Target, a PRD domain-containing protein from Avibacterium: MRLQQQLTFLLQRKLIDEEIVQWMLHIRDHLHTQWHADVESPQVFMLFNHFAMALGRIKRGYAAHPLAQEILAEMQSAVVFPQVFQRHIELMQLIPLAIPDSEQTHFMANIYALSLSQPQILD

Starting design, a 63-residue minibinder: SKFLEEQLKVIGETKQRHMRIVKKKAKKAGKGDLESVIELIKDVARYLKQYLEDLLPIVEYFN

This is the structural model for those sequences.
């Protein structure tokens, strides 16, 4: 329910389009059914907001600067990073848009942050 | 509002994680490495600014 309101607002503001809305609904369903995430949590709201806004930028031909190398390296050194990376790959398969490497660093960082608050998503 | 407080907490946790990395780099830095630590701080600030800018439009809606 909250995600639909979030996506409706972003769509009305022309920050995303109908394709992104559908991709985000599939991502929510995947998180809920496959990762067992609490998809109503504030961390997931931030993740959805970031993903939707990033997809909108990418469709308009822009990309955010990548995560700083030291921050990326620290995340990649975490014991759970292989599982975080696997979850990232699952989401990339749901999005038929080419995602620039720089934006992918932020997607992984959001999944990593979610795993810290909801460790069950890595089970 | 409760919504805004929750989102600011999420951002604050991200800031704390990134600042721990900055402090770790600063601890390892020799006297000649100050510029690289400052550049990392700038990168962290840019990252947090992007998160806030992405959130800002929707905060007015959910308040």

The site was largely helical. At one end, target F9, F45 and M46 offered a nonpolar surface to binder Q7, V10, L55, I58, Y61 and F62. At the other, target I71 and the acidic E70 and E74 met binder H18, I21, K24, K25 and L40. Binder positions 3 to 25 lay on helix 1, and 40 to 62 on helix 2. Nothing was measured; every structure and outcome here was computed. Each step was compared with the template, the best design up to that point.

The first step, K25->R/L40->W, was strongly disfavored by the calculation. K25 had formed a salt bridge with target E70, and L40 had rested against target E70 and I71. The variant could not be placed reliably on the target. Tryptophan may have been too bulky, but neither swap was tested alone.

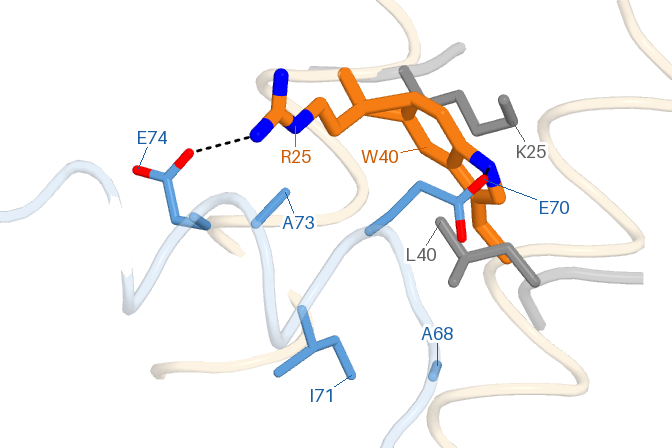
K25->R/L40->W near target E70, I71 and E74, with old side chains gray, new ones orange and target residues blue. In every panel, a dashed line is a polar contact in that particular model; a bond that most other predictions lack is treated as absent in the text.

H18->R/F62->L left computed binding about level. Arginine kept histidine's contact with target I71, whereas leucine exchanged the ring's contacts with target R2, Q5, Q6 and F45 for M1. Binder K24 also lost its salt bridge, and Y47 left target L67 and H106, at no evident net cost. The template stayed.

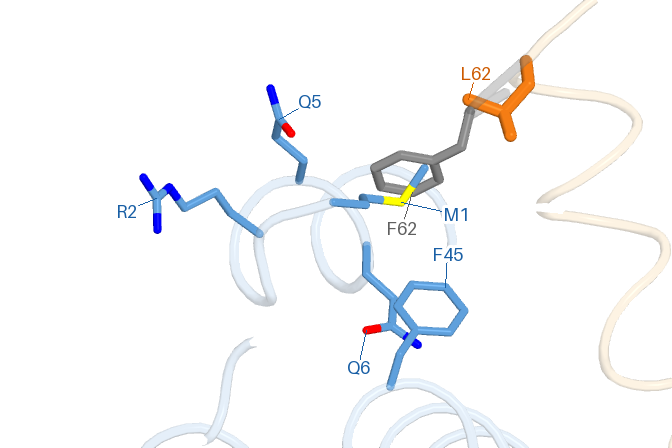
F62->L with target M1, R2, Q5, Q6 and F45.

With K24->T, the calculation again showed little change. Lysine had paired with target E74, while the short, neutral threonine made no lasting contact. That salt bridge appeared dispensable, perhaps because water competes well for such charges.

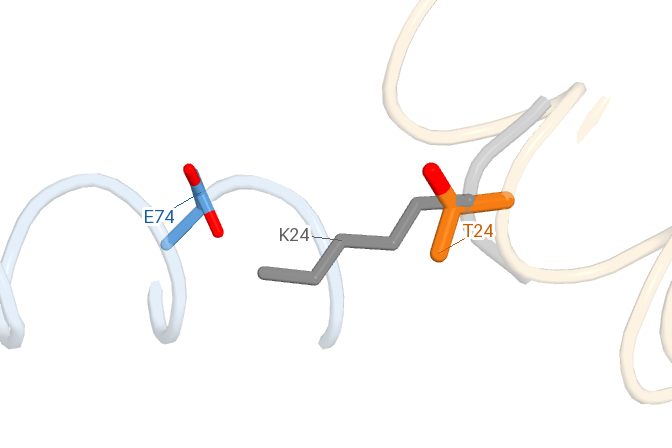
K24->T beside target E74.

F62->L alone performed about as well as the template in silico. Leucine again touched target M1 in place of phenylalanine's partners, and binder L55 parted from target M46. A smaller nonpolar group evidently sufficed in this background, but gave no reason to replace the template.

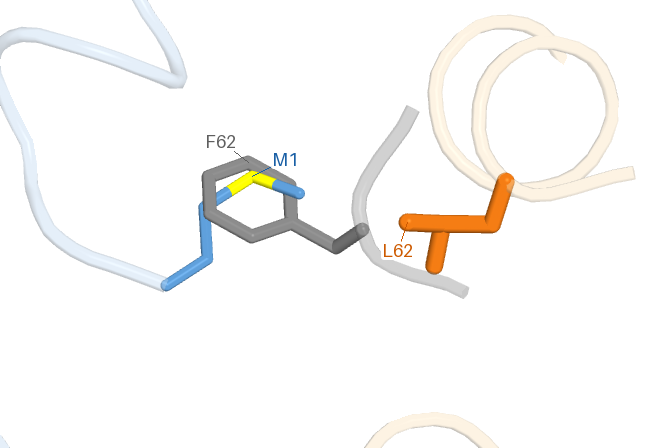
F62->L near target M1, with the old binder laid onto the new pose.

Q7->E sent computed binding down. Glutamate still lay against target P42, F45 and M46, but glutamine's hydrogen bond to the P42 backbone was gone. A carboxylate cannot donate to a backbone carbonyl as an amide can, and its charge probably suited the nonpolar surroundings poorly. Binder F62 also lost target Q5 and Q6, while I58 reached target L10 and E60 paired with target R13.

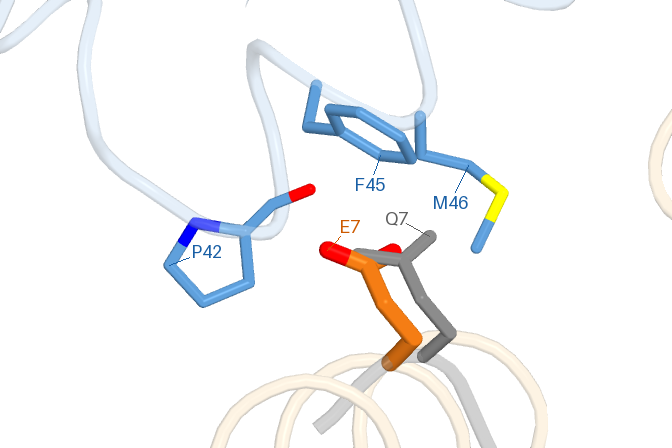
Q7->E among target P42, F45 and M46.

I58->V/Y61->A was favored by the calculation and became the template. Isoleucine had touched target Q6, F9 and F45; valine kept F45 and met L10 instead of the others. Alanine retained tyrosine's contact with target F9, and binder E60 gained a salt bridge to target R13. Smaller side chains may have let helix 2 settle more comfortably, though the credit could not be divided between them.

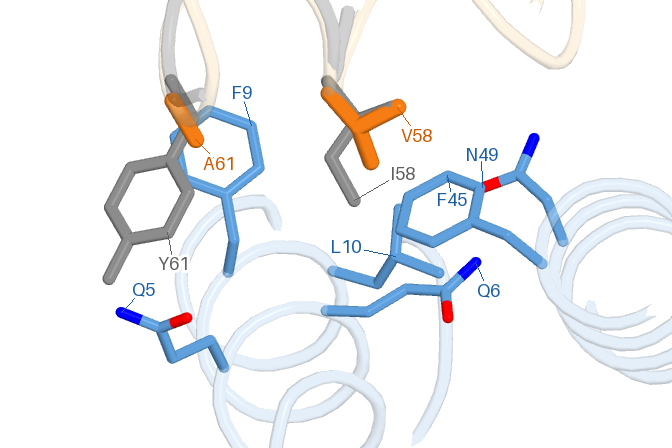
I58->V/Y61->A with target Q6, F9, L10 and F45.

On this template, F62->K underperformed badly in silico. Phenylalanine's contacts with target R2, Q5, Q6 and F45 disappeared with no stable replacement, and binder V58 lost target L10. Since leucine had been tolerated, albeit in the earlier template, the likely problem was a positive charge near target R2 where a nonpolar group had sat.

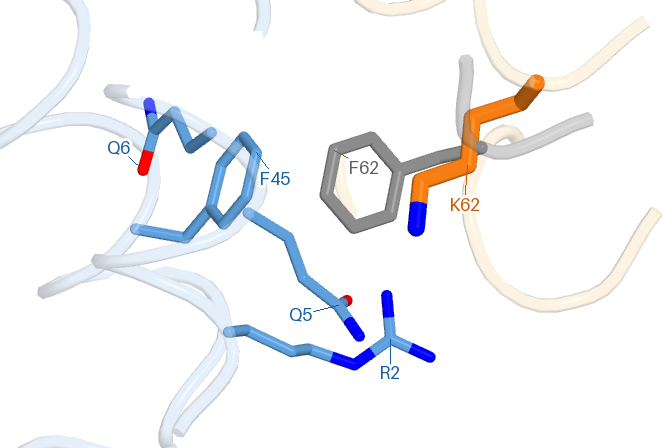
F62->K with target R2, Q5, Q6 and F45.

E6->R made little difference to computed binding and was not kept. Both side chains leaned on target P42. Elsewhere, gains such as a hydrogen bond from binder Y51 to target H106 came with losses such as binder L40's contact with target I71. Tolerance of a charge reversal suggested that charge mattered little at position 6.

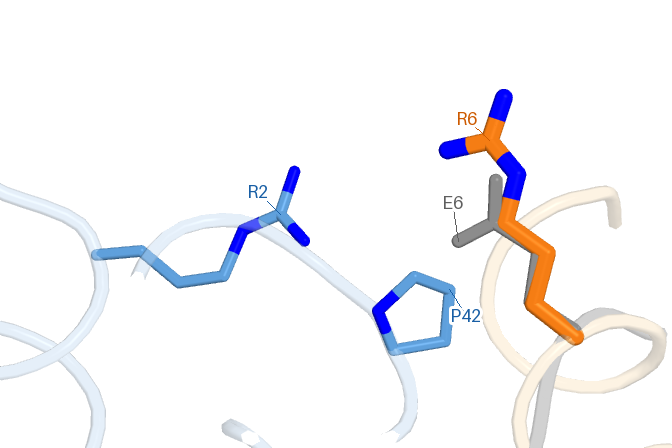
E6->R near target R2 and P42.

For D54->F/L55->H, computed binding fell sharply. D54 had made a salt bridge with target R57, touched M53 and formed a backbone hydrogen bond to N49, while L55 had covered target M46. No dependable arrangement emerged for the variant. Removing the acid and putting a polar ring against methionine were both plausible causes.

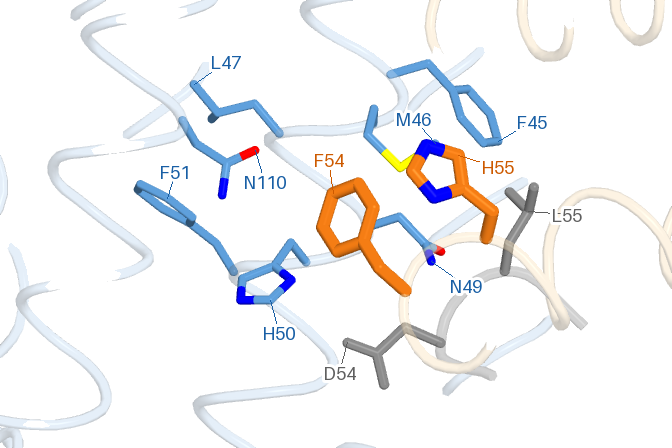
D54->F/L55->H near target M46, N49 and H50, with the variant laid onto the earlier design's pose.

The calculation was indifferent to E6->S, and the template stood. Serine touched target P42 just as glutamate and arginine had, so this contact seemed to require neither length nor charge.

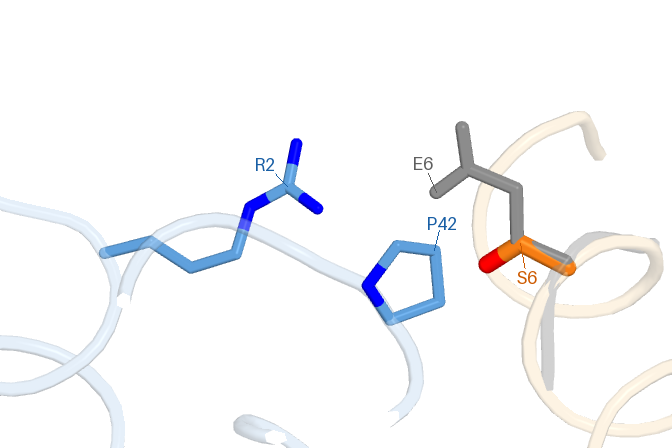
E6->S near target R2 and P42.

E6->T/K25->H underperformed in silico. Threonine maintained the contact with target P42. Histidine still touched target E70 but lacked lysine's salt bridge, and binder Y51 stopped nestling against target N110. Given the tolerance at position 6, the shorter, mostly neutral histidine was the likelier cause, although it was not isolated.

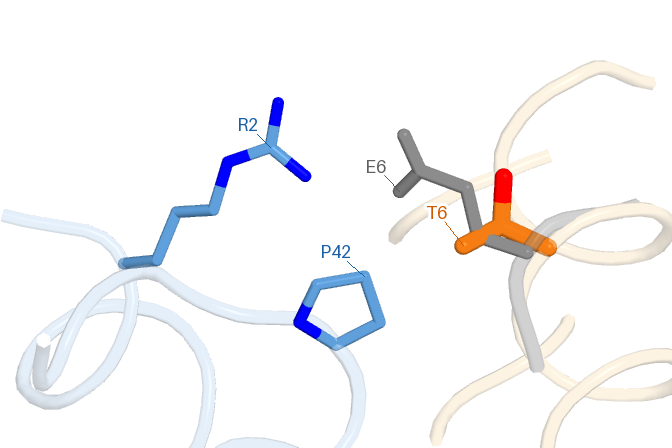
E6->T near target R2 and P42.

Q7->N/I21->V lowered computed binding steeply. Asparagine only grazed target P42, F45 and M46 and lost the backbone hydrogen bond. Valine kept isoleucine's partners, target E70, I71 and E74, while binder L40 lost target I71 and Y51 loosened against target N110. An amide one carbon too short was a reasonable explanation, but valine may have contributed.

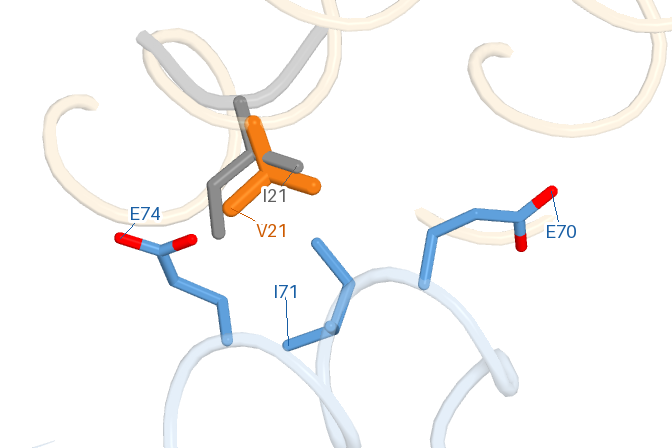
I21->V with target E70, I71 and E74.

The swap A61->K was heavily disfavored by the calculation. Lysine touched target F9, as alanine had, yet farther off binder Q7 lost target M46 and Y51 lost both its hydrogen bond and its packing with target N110. Tyrosine had once occupied this position, so size alone was an unlikely reason; a charge beside F9 may have shifted the binder.

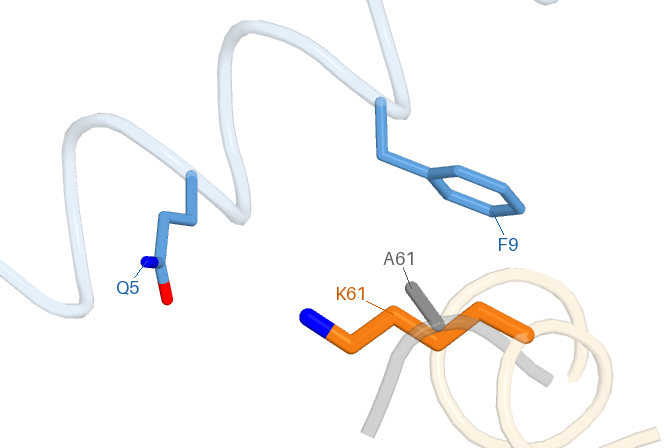
A61->K with target Q5 and F9.

H18->Y far outperformed the template in silico and replaced it. Tyrosine, like histidine, lay against target I71. Binder Y47 now joined it there and hydrogen-bonded to the backbone of target A68, while R46 left target H65 and Y51 gave up packing against target M46 and N110. The larger ring probably covered I71 better and helped seat Y47, which arginine, in its earlier paired swap, had not done.

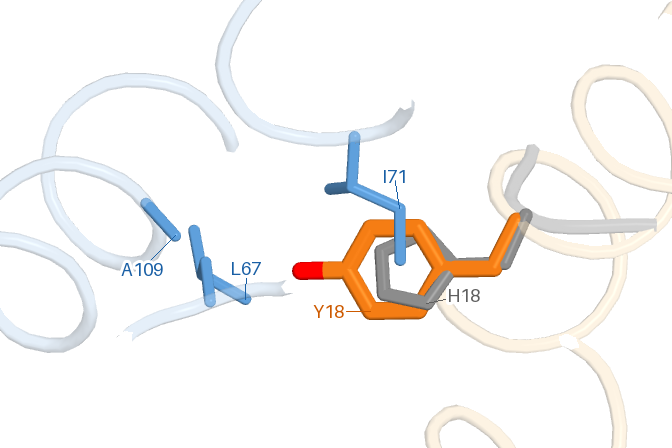
H18->Y with target L67, I71 and A109.

With Q7->F, computed binding dropped far below that of the new template. The ring contacted target F45 and M46 but could not hydrogen-bond to P42. Binder R46 regained target H65, and F62 lost target R2 and Q6. Acid, shorter amide and aromatic ring had all forfeited the same bond, suggesting that glutamine's reach and donor group both mattered.

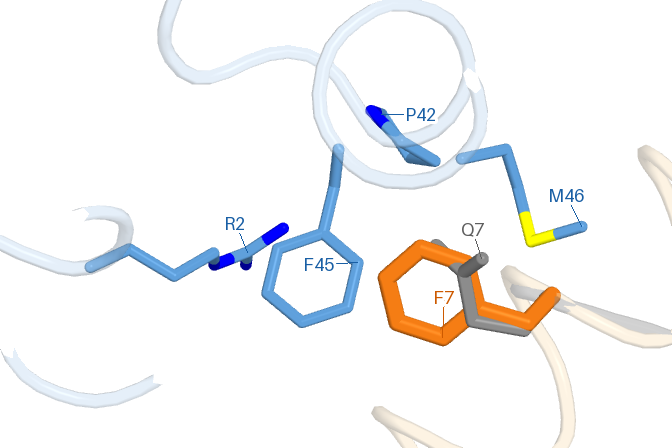
Q7->F with target R2, P42, F45 and M46.

Y18->V/Q50->E underperformed by a wide margin in silico. Valine still touched target I71. Q50 had only brushed target R57, whereas glutamate lay against target H65 and hydrogen-bonded to its side chain and backbone. Binder D54 also gained a bond to target H50, but Q7, L40 and D43 lost target M46, I71 and A68, respectively. Removing the tyrosine ring may have outweighed the new bonds, though the swaps were not separated.

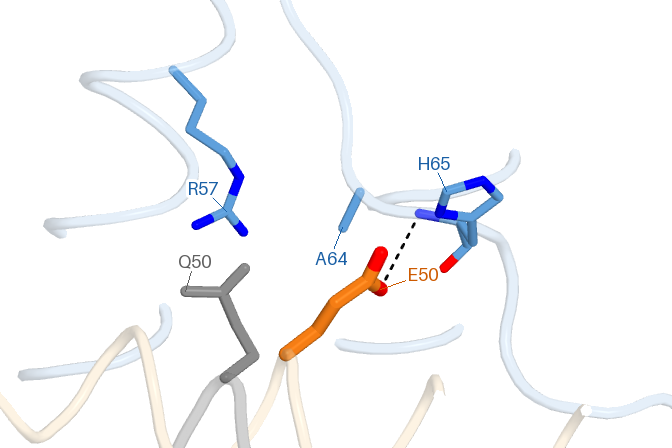
Q50->E with target R57, A64 and H65.

The best design carried H18->Y/I58->V/Y61->A. It was strongly favored over the start by the calculation, and its interface was predicted with confidence.

Final design: SKFLEEQLKVIGETKQRYMRIVKKKAKKAGKGDLESVIELIKDVARYLKQYLEDLLPVVEAFN

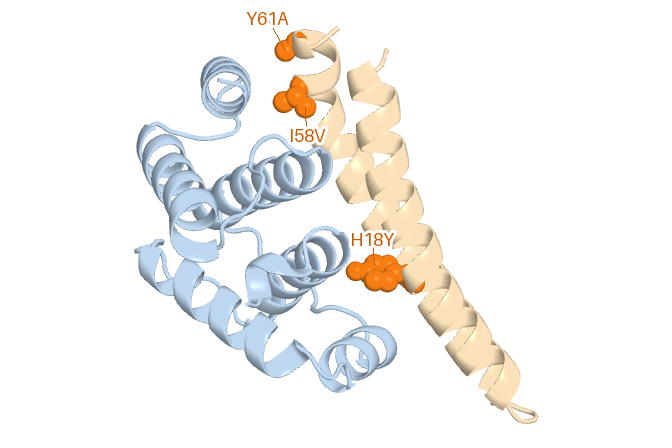
The final complex, with the target pale blue, the binder pale orange and side chains that differ from the start as orange spheres.

The predictions favored a binder that covered both nonpolar ends of the site. Around target I71, they preferred tyrosine at binder position 18, alongside I21, L40 and Y47. Around target F9, L10 and F45, they preferred the small V58 and A61 as a pair, with a nonpolar residue at 62. Position 7 called for glutamine, able to lie against target F45 and M46 while bonding to the P42 backbone. Evidence from paired swaps also supported keeping K25 opposite target E70, D54 opposite target R57 and L55 on target M46. Position 6 accepted varied side chains, and the salt bridge at 24 could be spared. The changes to avoid, by these calculations, were lysine at 61 or 62, any swap that broke the hydrogen bond at 7 and, less certainly, added bulk at 40 or a small residue at 18.